# Tuning an antibody against a WYL domain-containing protein

Target, a WYL domain-containing protein from Geomicrobium: MQTILENSCVKRQKLCMIYKSESGNFTKRVVLIQTYDDRLINAWCFKSQAYRRFLRKNILAIEPVNTYG

Starting antibody Fv, with its heavy chain (HC) and light chain (LC) each numbered sequentially: VH: EVQLVESGGGLVQPGGSLRLSCAASGFTSSNLNAHWVRQAPGQGLEWVAYIDTDVDVTSYADSVKGRFTISADTSKNTAYLQMNSLRAEDTAVYYCARDKLDGDGLPSFGRLVYWGQGTLVTVSS VL: DIQMTQSPSSLSASVGDRVTITCRASQSINGTFAWYQQKPGKAPKLLIYSASRLQSGVPSRFSGSRSGTDFTLTISSLQPEDFATYYCQQLYLKKFIATFGQGTKVEIK

Computed backbone of the complex, before any changes:
């Protein structure tokens, strides 16, 4: 996860994230990491066109978006 | 429809305390995020404090750190601002505000679309 | 602390004028930026979020832009209902701190 987050933050790699909120909602979204630390992520959400916060512990899956198309 | 109602304002002497409430209705999210923003008479907006219960965050403006405490009761969909050691410069209308929720029920950070009409706090001898 | 310096503090313009209001953040940080309109006796109303995104229901004559730490609100053709005070706001993503500019009062000639 650390390398994936850093590549998104520095190299602007889009990520597909599956997230479970504290309320129990599952979501799938394409994001671009803006800042992160060991607990929290601030990311641009392309669906919302706004920044969102995520708890790192609540990320169920995260992977680079393939640009093949 | 989301509606925010502030309450708890009033007249208080310097050094006193007040607790403000911001009750929300029409909000279906189980997490609570809220800002307090104040406006002194004839002056501009000043951000005061923030809470987000989903990510367990609170933050404060330097002008109120150590004197004010933001909290929330998610079961009542209510945010609170405990104001201690009040000073004359704390005299203001206090607004609560909340971020817009996306279609997935999570807030969009920095997109304050829901505002109450404010509650007046007057700190005067 | 992050400070927003907003200019001008007030302006007078005629209906139909192009109006530009600028905010400068005191430091270059990862943040998100918004513009609010406030009429006397009313709560603020969101106009622009994420520096340049128009809020639903806001007329298209409002636009926002960013160049580094400089943020601009533009009203392309001022209308009588645009008489109000405008505030920029920066939210510092990493620290969860928000700061408003001092405000710009727009008066219609």
């Amino acid at each position: 996860m650390q390398t994936i987050l850093e590549n998104s933050c520095v190299k602007r790699q889009k990520l597909c994230m599956i997230y479970k909120s504290e309320s129990g909602n599952f979501t799938k979204r394409v994001v671009l990491i803006q800042t992160y630390d060991d607990r929290l992520i601030n990311a641009w959400c392309f669906k919302s066109q706004a920044y969102r916060r995520f708890l790192r512990k609540n990320i169920l899956a995260i992977e680079p978006v393939n640009t093949y198309g | 429809e989301v509606q925010l109602v502030e309450s708890g304002g009033g007249l208080v002497q310097p050094g006193g305390s007040l607790r403000l409430s911001c009750a929300a209705s029409g909000f279906t999210s189980s997490n609570l995020n809220a800002h307090w923003v104040r406006q002194a008479p004839g002056q501009g907006l000043e951000w005061v404090a923030y809470i987000d219960t989903d990510v367990d965050v609170t933050s404060y403006a330097d002008s109120v750190k150590g004197r004010f405490t933001i909290s929330a009761d998610t079961s009542k969909n209510t945010a609170y601002l405990q104001m201690n050691s009040l000073r004359a410069e704390d005299t203001a209308v206090y607004y609560c505000a909340r971020d817009k929720l996306d279609g997935d029920g999570l807030p969009s950070f920095g997109r304050l679309v829901y505002w109450g009409q404010g509650t007046l706090v007057t700190v005067s001898s | 602390d992050i400070q927003m310096t907003q200019s001008p503090s007030s302006l007078s313009a005629s209906v139909g004028d192009r109006v530009t209001i600028t905010c400068r953040a005191s430091q270059s940080i990862n943040g998100t930026f918004a513009w609010y309109q406030q009429k006397p006796g009313k709560a603020p109303k969101l106009l622009i979020y994420s520096a340049s995104r128009l809020q639903s229901g806001v007329p298209s004559r409002f636009s926002g832009s960013r160049s580094g730490t400089d943020f601009t609100l533009t009203i392309s053709s001022l209308q009588p209902e645009d008489f109000a005070t405008y505030y920029c706001q920066q939210l510092y993503l990493k620290k969860f701190i928000a700061t408003f500019g001092q405000g710009t009062k727009v008066e219609i000639k």

Every structure and outcome here is a computed prediction, with no laboratory measurement behind it.

## Step 1: HC Val55 to Gly, LC Phe96 to Asp

HC Val55 and LC Phe96 both rest against target Leu40 and Arg53. What happens when they become glycine and aspartate?

Result: The pair is predicted to be strongly deleterious, leaving no reliable pose. Both mutations remove nonpolar surface, probably uncovering this patch.

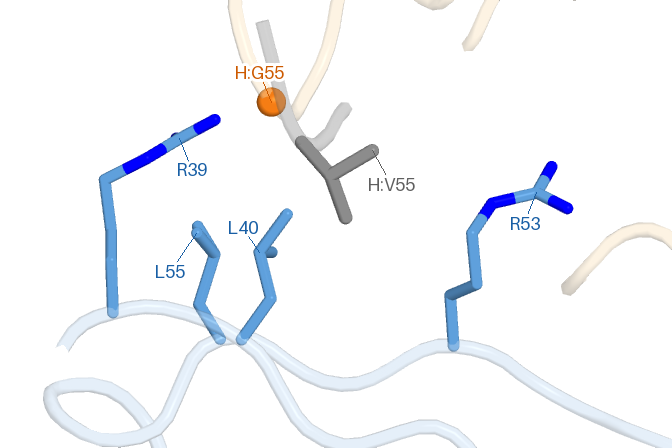
HC Val55 to Gly, overlaid on the parent's pose near target Arg39, Leu40, Arg53 and Leu55, with the old side chain gray, the new orange and the target blue. Dashes in these pictures mark polar contacts in a single prediction; only those that persist from model to model count as bonds in the text.

## Step 2: HC Asp102 to Glu, LC Ser50 to Leu

HC Asp102 hydrogen-bonds to target Ser48 and salt-bridges target Arg52. LC Ser50 touches target Trp44 and bonds to the target's Gln49 backbone. Will longer side chains fit?

Result: The variant scores far below the parent, its placement uncertain. Glutamate keeps the charge, so extra length or the lost serine hydroxyl may matter.

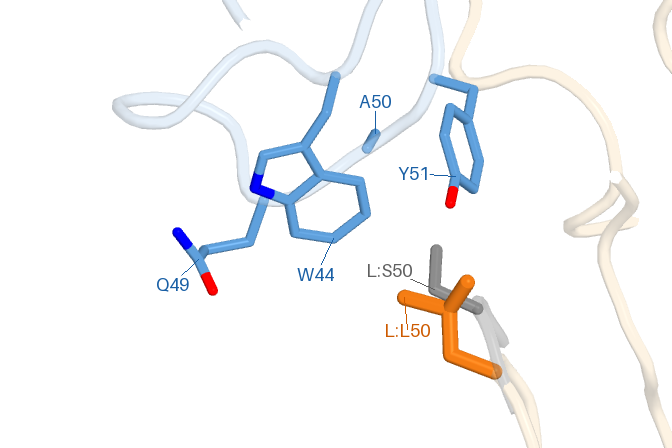
LC Ser50 to Leu beside target Trp44 and Gln49.

## Step 3: HC Asp102 to Tyr, HC Ser108 to Thr

HC Ser108 grazes target Ser48, Ala50, Tyr51 and Arg52. Can it take a methyl group while HC Asp102 trades its charge for a ring?

Result: This is expected to hurt badly, and no dependable complex emerges. Losing the salt bridge to target Arg52 is a plausible cause.

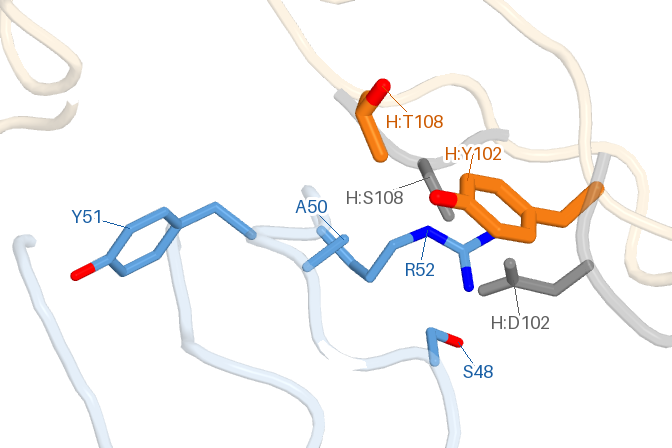
HC Asp102 to Tyr and Ser108 to Thr near target Ser48 and Arg52.

## Step 4: HC Ser30 to Tyr, HC Pro107 to Val

HC Ser30 brushes target Ser23, and the HC Pro107 backbone bonds to target Arg52. How do tyrosine and valine fare?

Result: They score below the parent. HC Tyr30 adds packing and hydrogen bonds to target Glu22 and Ser23, and HC Val107 keeps the backbone bond. These contacts do not explain the decline; proline's rigidity may matter.

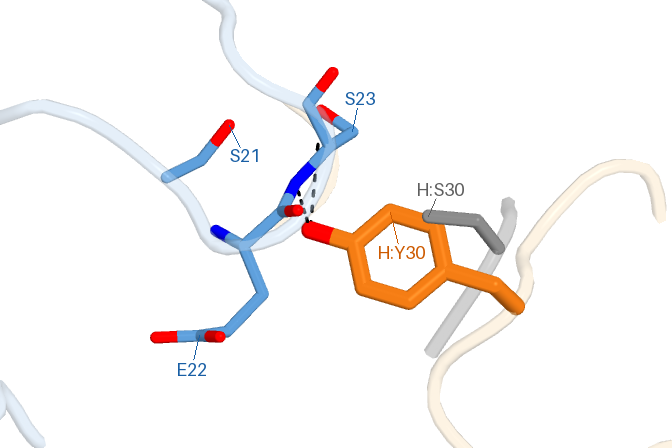
HC Ser30 to Tyr beside target Glu22 and Ser23.

## Step 5: HC Asp102 to Phe, HC Ser108 to Thr

Both positions lie by target Ser48 and Arg52. Does phenylalanine behave differently from the tyrosine of step 3?

Result: The pair is predicted to be highly deleterious, with no settled pose. The salt bridge is again impossible, though the shared threonine could also contribute.

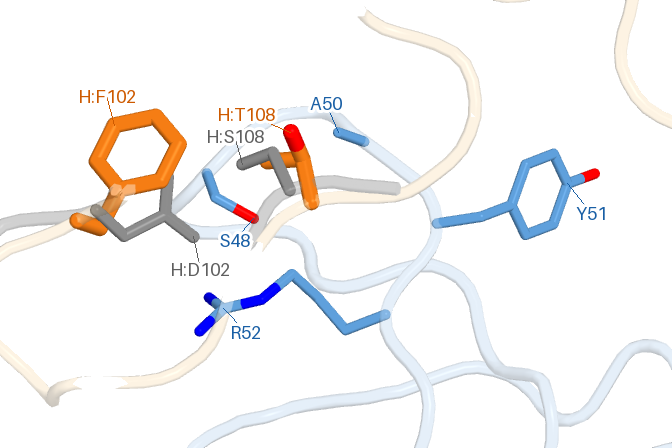
HC Asp102 to Phe and Ser108 to Thr near target Ser48 and Arg52.

## Step 6: HC Val55 to Thr, HC Leu106 to Gln

HC Val55 contacts target Leu40, Arg53 and Leu55, while HC Leu106 lies against target Tyr19 and Arg52. What does added polarity do?

Result: It is predicted to be beneficial, and this becomes the parent. HC Thr55, shaped like valine, keeps its contacts, while HC Gln106 retains only target Arg52. Elsewhere, HC Asp102 gains packing on that arginine and LC Arg53 bonds to target Gln49, so the benefit may be indirect.

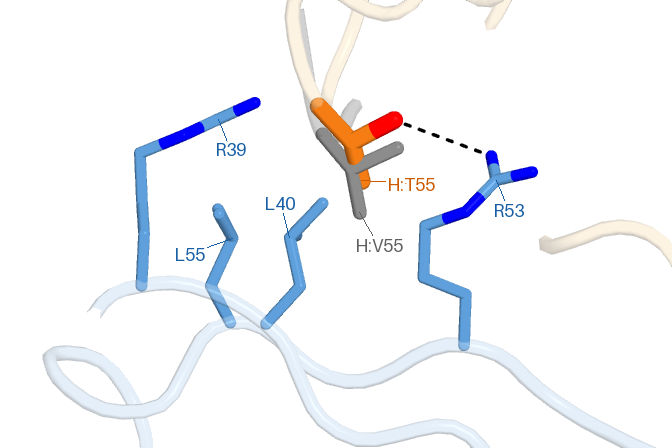
HC Val55 to Thr among target Arg39, Leu40, Arg53 and Leu55.

## Step 7: HC Thr55 to Trp, HC Pro107 to Asp

HC Thr55 sits against target Leu40, and HC Pro107 now just skims target Tyr51 and Arg52. Are a large ring and another acid welcome?

Result: The variant scores far below the parent and cannot be placed reliably. Tryptophan may fit poorly, or the loop may need its proline.

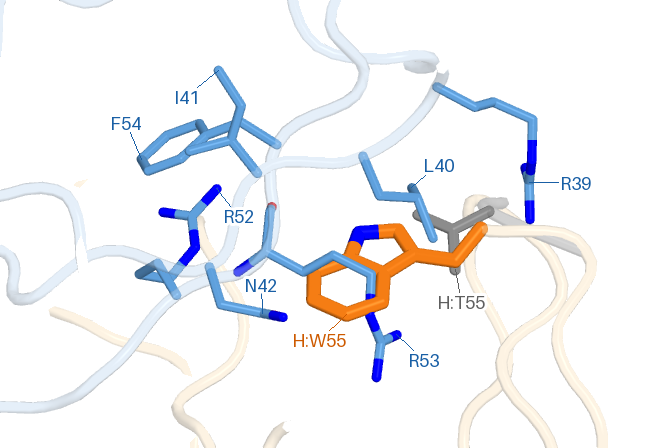
HC Thr55 to Trp, overlaid on the parent's pose near target Leu40 and Arg53.

## Step 8: HC Asp104 to Glu, LC Phe96 to Leu

HC Asp104 salt-bridges target Arg29 and Arg52, and LC Phe96 leans on target Arg53. Are similar residues interchangeable here?

Result: The swaps are expected to hurt severely, leaving the pose unresolved. The double bridge may need aspartate's reach, or target Arg53 may favor an aromatic neighbor.

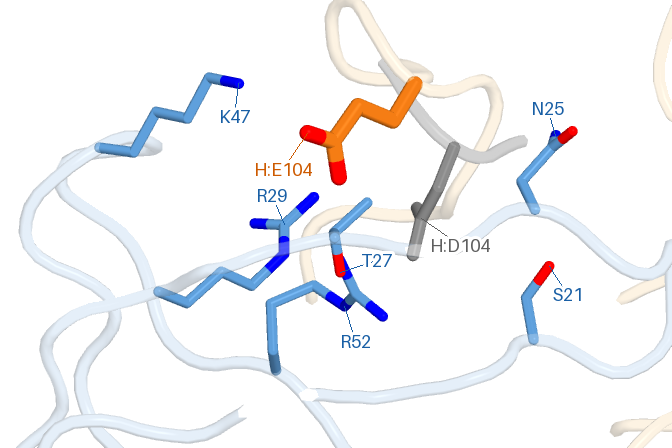
HC Asp104 to Glu, overlaid on the parent's pose near target Arg29 and Arg52.

## Step 9: HC Ser108 to Trp

HC Ser108 makes only glancing contact around target Ala50. Is there room for tryptophan?

Result: This mutation alone is predicted to be strongly deleterious, with no credible pose. Light contact need not mean free space, and the rigid double ring probably crowds the site.

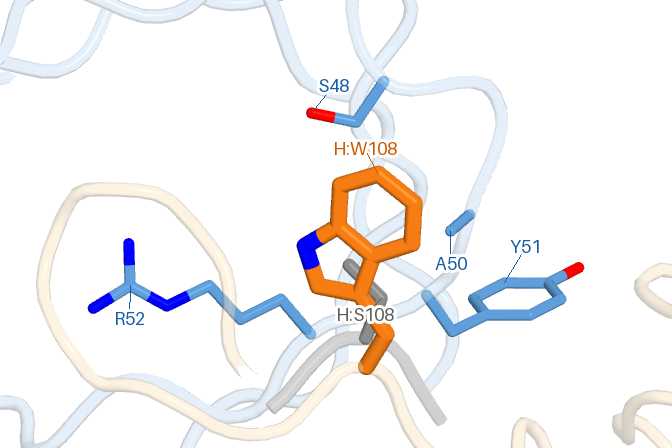
HC Ser108 to Trp near target Ala50, Tyr51 and Arg52.

## Step 10: LC Asn30 to Leu, LC Leu93 to Tyr

LC Asn30 hydrogen-bonds to target Gln34, and LC Leu93 nestles among target Gln34, Asn42 and Tyr51. How does this corner take leucine and tyrosine?

Result: The variant scores far below the parent, without a trustworthy pose. Leucine cannot supply the side-chain hydrogen bond, and tyrosine may overfill its niche.

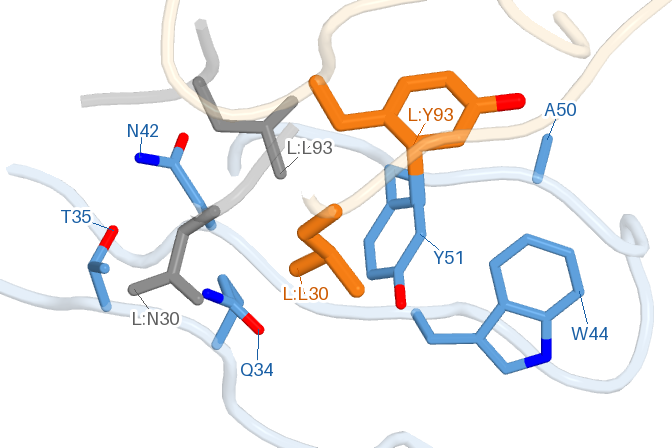
LC Asn30 to Leu and Leu93 to Tyr near target Gln34, Asn42 and Tyr51.

## Step 11: HC Phe109 to Tyr, LC Phe96 to Leu

HC Phe109 pairs backbones with target Tyr51 and, like LC Phe96, touches target Arg53. What follows when both phenylalanines change?

Result: The pair is expected to hurt greatly, and the pose becomes uncertain. LC Leu96, shared with step 8, is a suspect, though never tested alone.

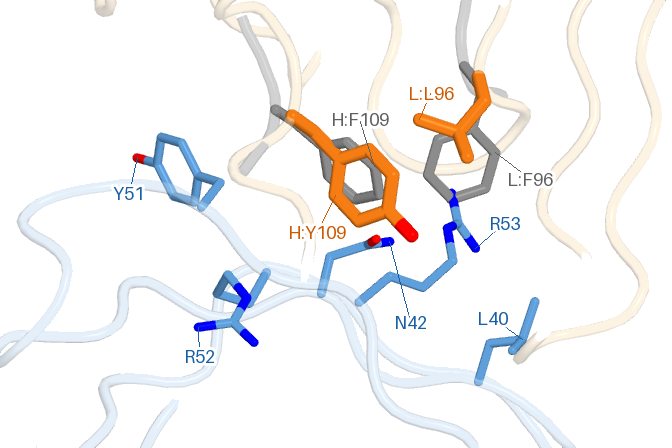
HC Phe109 to Tyr and LC Phe96 to Leu near target Tyr51 and Arg53.

## Step 12: LC Arg53 to Tyr

LC Arg53 hydrogen-bonds to target Gln49. What does an uncharged ring offer?

Result: It is predicted to be beneficial and is carried forward, although HC Asp102 loses its packing on target Arg52. LC Tyr53 keeps the hydrogen bond and packs against target Trp44 and Gln49, which likely explains the gain.

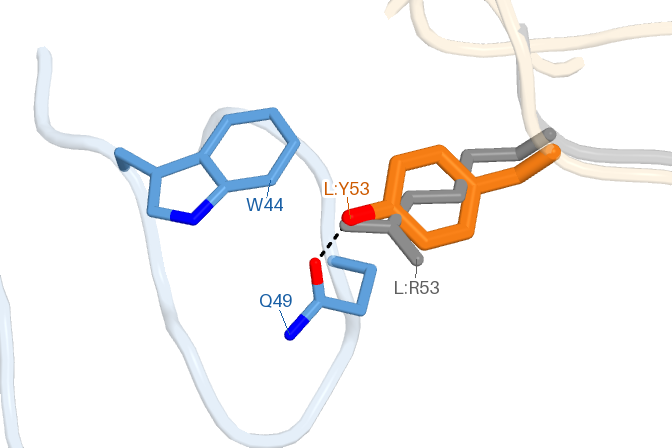
LC Arg53 to Tyr beside target Trp44 and Gln49.

## Step 13: HC Thr55 to Trp, HC Arg111 to Leu

HC Thr55 contacts target Leu40, Arg53 and Leu55, while HC Arg111 grazes target Ser48 and Ala50. Do two hydrophobic replacements suit them?

Result: They score far below the parent, with no convincing pose. The echo of step 7 casts suspicion on tryptophan without isolating it.

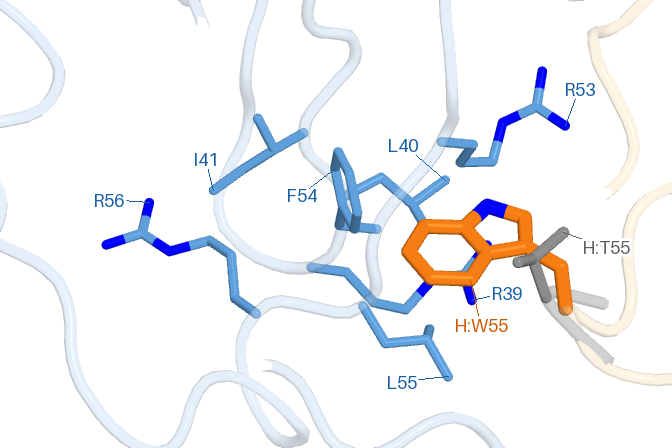
HC Thr55 to Trp, overlaid on the parent's pose near target Leu40, Arg53 and Leu55.

## Step 14: HC Phe109 to Leu, LC Asn30 to Asp

HC Phe109 lies along target Tyr51, Arg52 and Arg53, and LC Asn30 meets target Gln34 and Thr35. What if one shrinks and the other turns acidic?

Result: The pair is expected to help and becomes the parent. Both positions keep their contacts, HC Asp102 regains packing on target Arg52, and LC Tyr53 loses its hydrogen bond. Added negative charge may suit this arginine-rich face, but neither mutation can be credited alone.

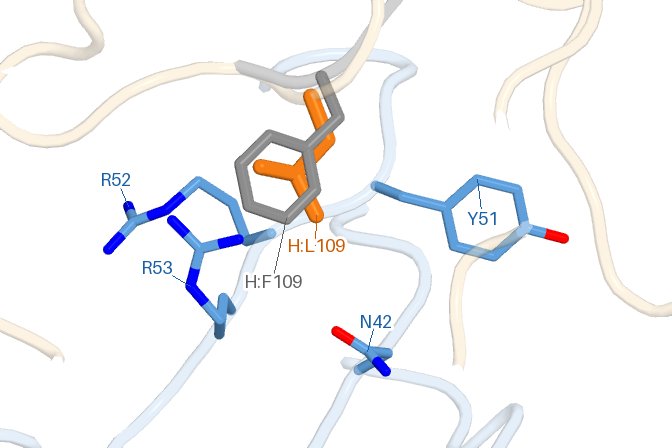
HC Phe109 to Leu along target Tyr51, Arg52 and Arg53.

## Step 15: HC Asp102 to Glu, LC Ser50 to Phe

HC Asp102 now bridges target Arg29 and Arg52, and LC Ser50 still touches target Trp44. Can this parent accept glutamate and a ring?

Result: The pair is predicted to be severely deleterious, with no reliable placement. As in step 2, one or both sites may need a short side chain.

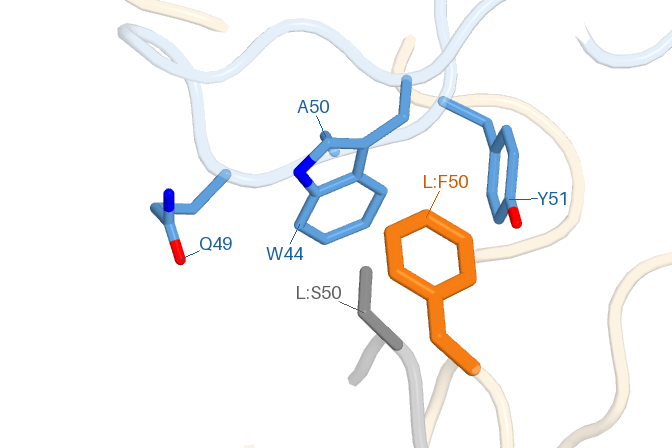
LC Ser50 to Phe beside target Trp44 and Gln49.

## Step 16: HC Asp104 to Trp, LC Ser50 to Leu

HC Asp104 bridges the same two arginines and contacts target Asn25 and Thr27, while LC Ser50 bonds to the target's Gln49 backbone. Can packing replace these polar links?

Result: The variant scores far below the parent and finds no clear pose. Giving up two salt bridges and a hydrogen bond probably costs too much.

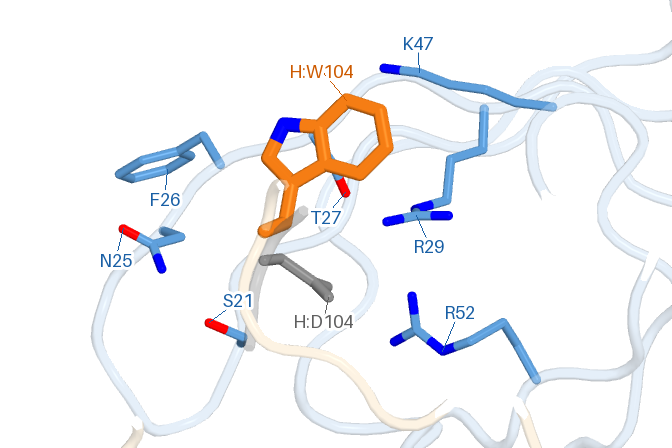
HC Asp104 to Trp, overlaid on the parent's pose near target Thr27, Arg29 and Arg52.

## Step 17: HC Thr55 to Tyr, HC Ser108 to Glu

HC Thr55 touches target Leu40, Arg53 and Leu55, and HC Ser108 skims target Ala50 and its neighbors. How do tyrosine and glutamate compare?

Result: They are predicted to be beneficial and are kept. HC Tyr55 adds packing on target Phe54 and a hydrogen bond to the target's Arg53 backbone, while HC Glu108 rests on target Ala50. Tyrosine's hydroxyl and glutamate's flexibility may allow fits that tryptophan cannot manage. Nearby contacts also shift, bringing HC Asp54 close to like-charged target Glu22.

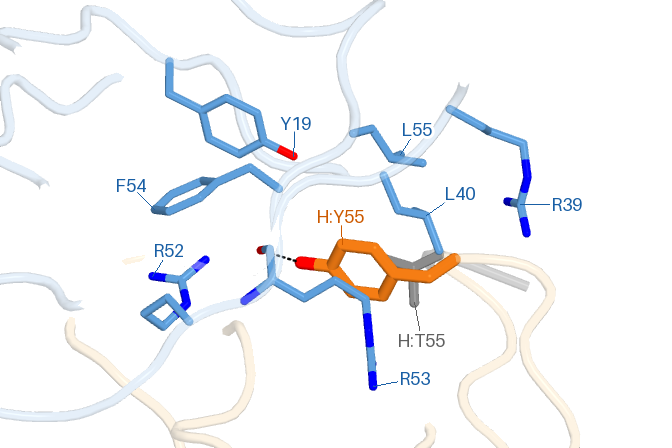
HC Thr55 to Tyr among target Leu40, Arg53, Phe54 and Leu55.

## What this target wants

The best design carries HC Tyr55, Gln106, Glu108 and Leu109 with LC Asp30 and Tyr53. It scores far above the start, with a confidently predicted interface.

Final sequence: VH: EVQLVESGGGLVQPGGSLRLSCAASGFTSSNLNAHWVRQAPGQGLEWVAYIDTDYDVTSYADSVKGRFTISADTSKNTAYLQMNSLRAEDTAVYYCARDKLDGDGQPELGRLVYWGQGTLVTVSS VL: DIQMTQSPSSLSASVGDRVTITCRASQSIDGTFAWYQQKPGKAPKLLIYSASYLQSGVPSRFSGSRSGTDFTLTISSLQPEDFATYYCQQLYLKKFIATFGQGTKVEIK

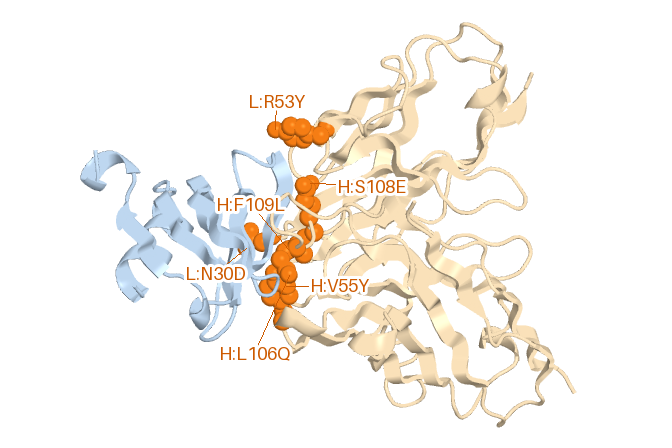
The final complex, with the target pale blue, the binder pale orange and the mutated side chains as orange spheres.

The predictions favor short acids facing the target's arginines: HC Asp102 and Asp104 for target Arg29 and Arg52, and HC Asp52 for target Arg53. HC Tyr50, HC Tyr55 and LC Phe96 surround that last arginine with rings, while HC Leu109 pairs backbones with target Tyr51. Near target Trp44, the favored arrangement is small LC Ser50 with aromatic LC Tyr53. Target Gln34 suits a short hydrogen-bonding residue at LC 30, beside LC Leu93.

The clearest thing to avoid is tryptophan at HC 108. The predictions also discourage glycine or tryptophan at HC 55, enlarging LC Ser50, and replacing HC Asp102, Asp104, Pro107 or LC Phe96, though these warnings all come from paired mutations.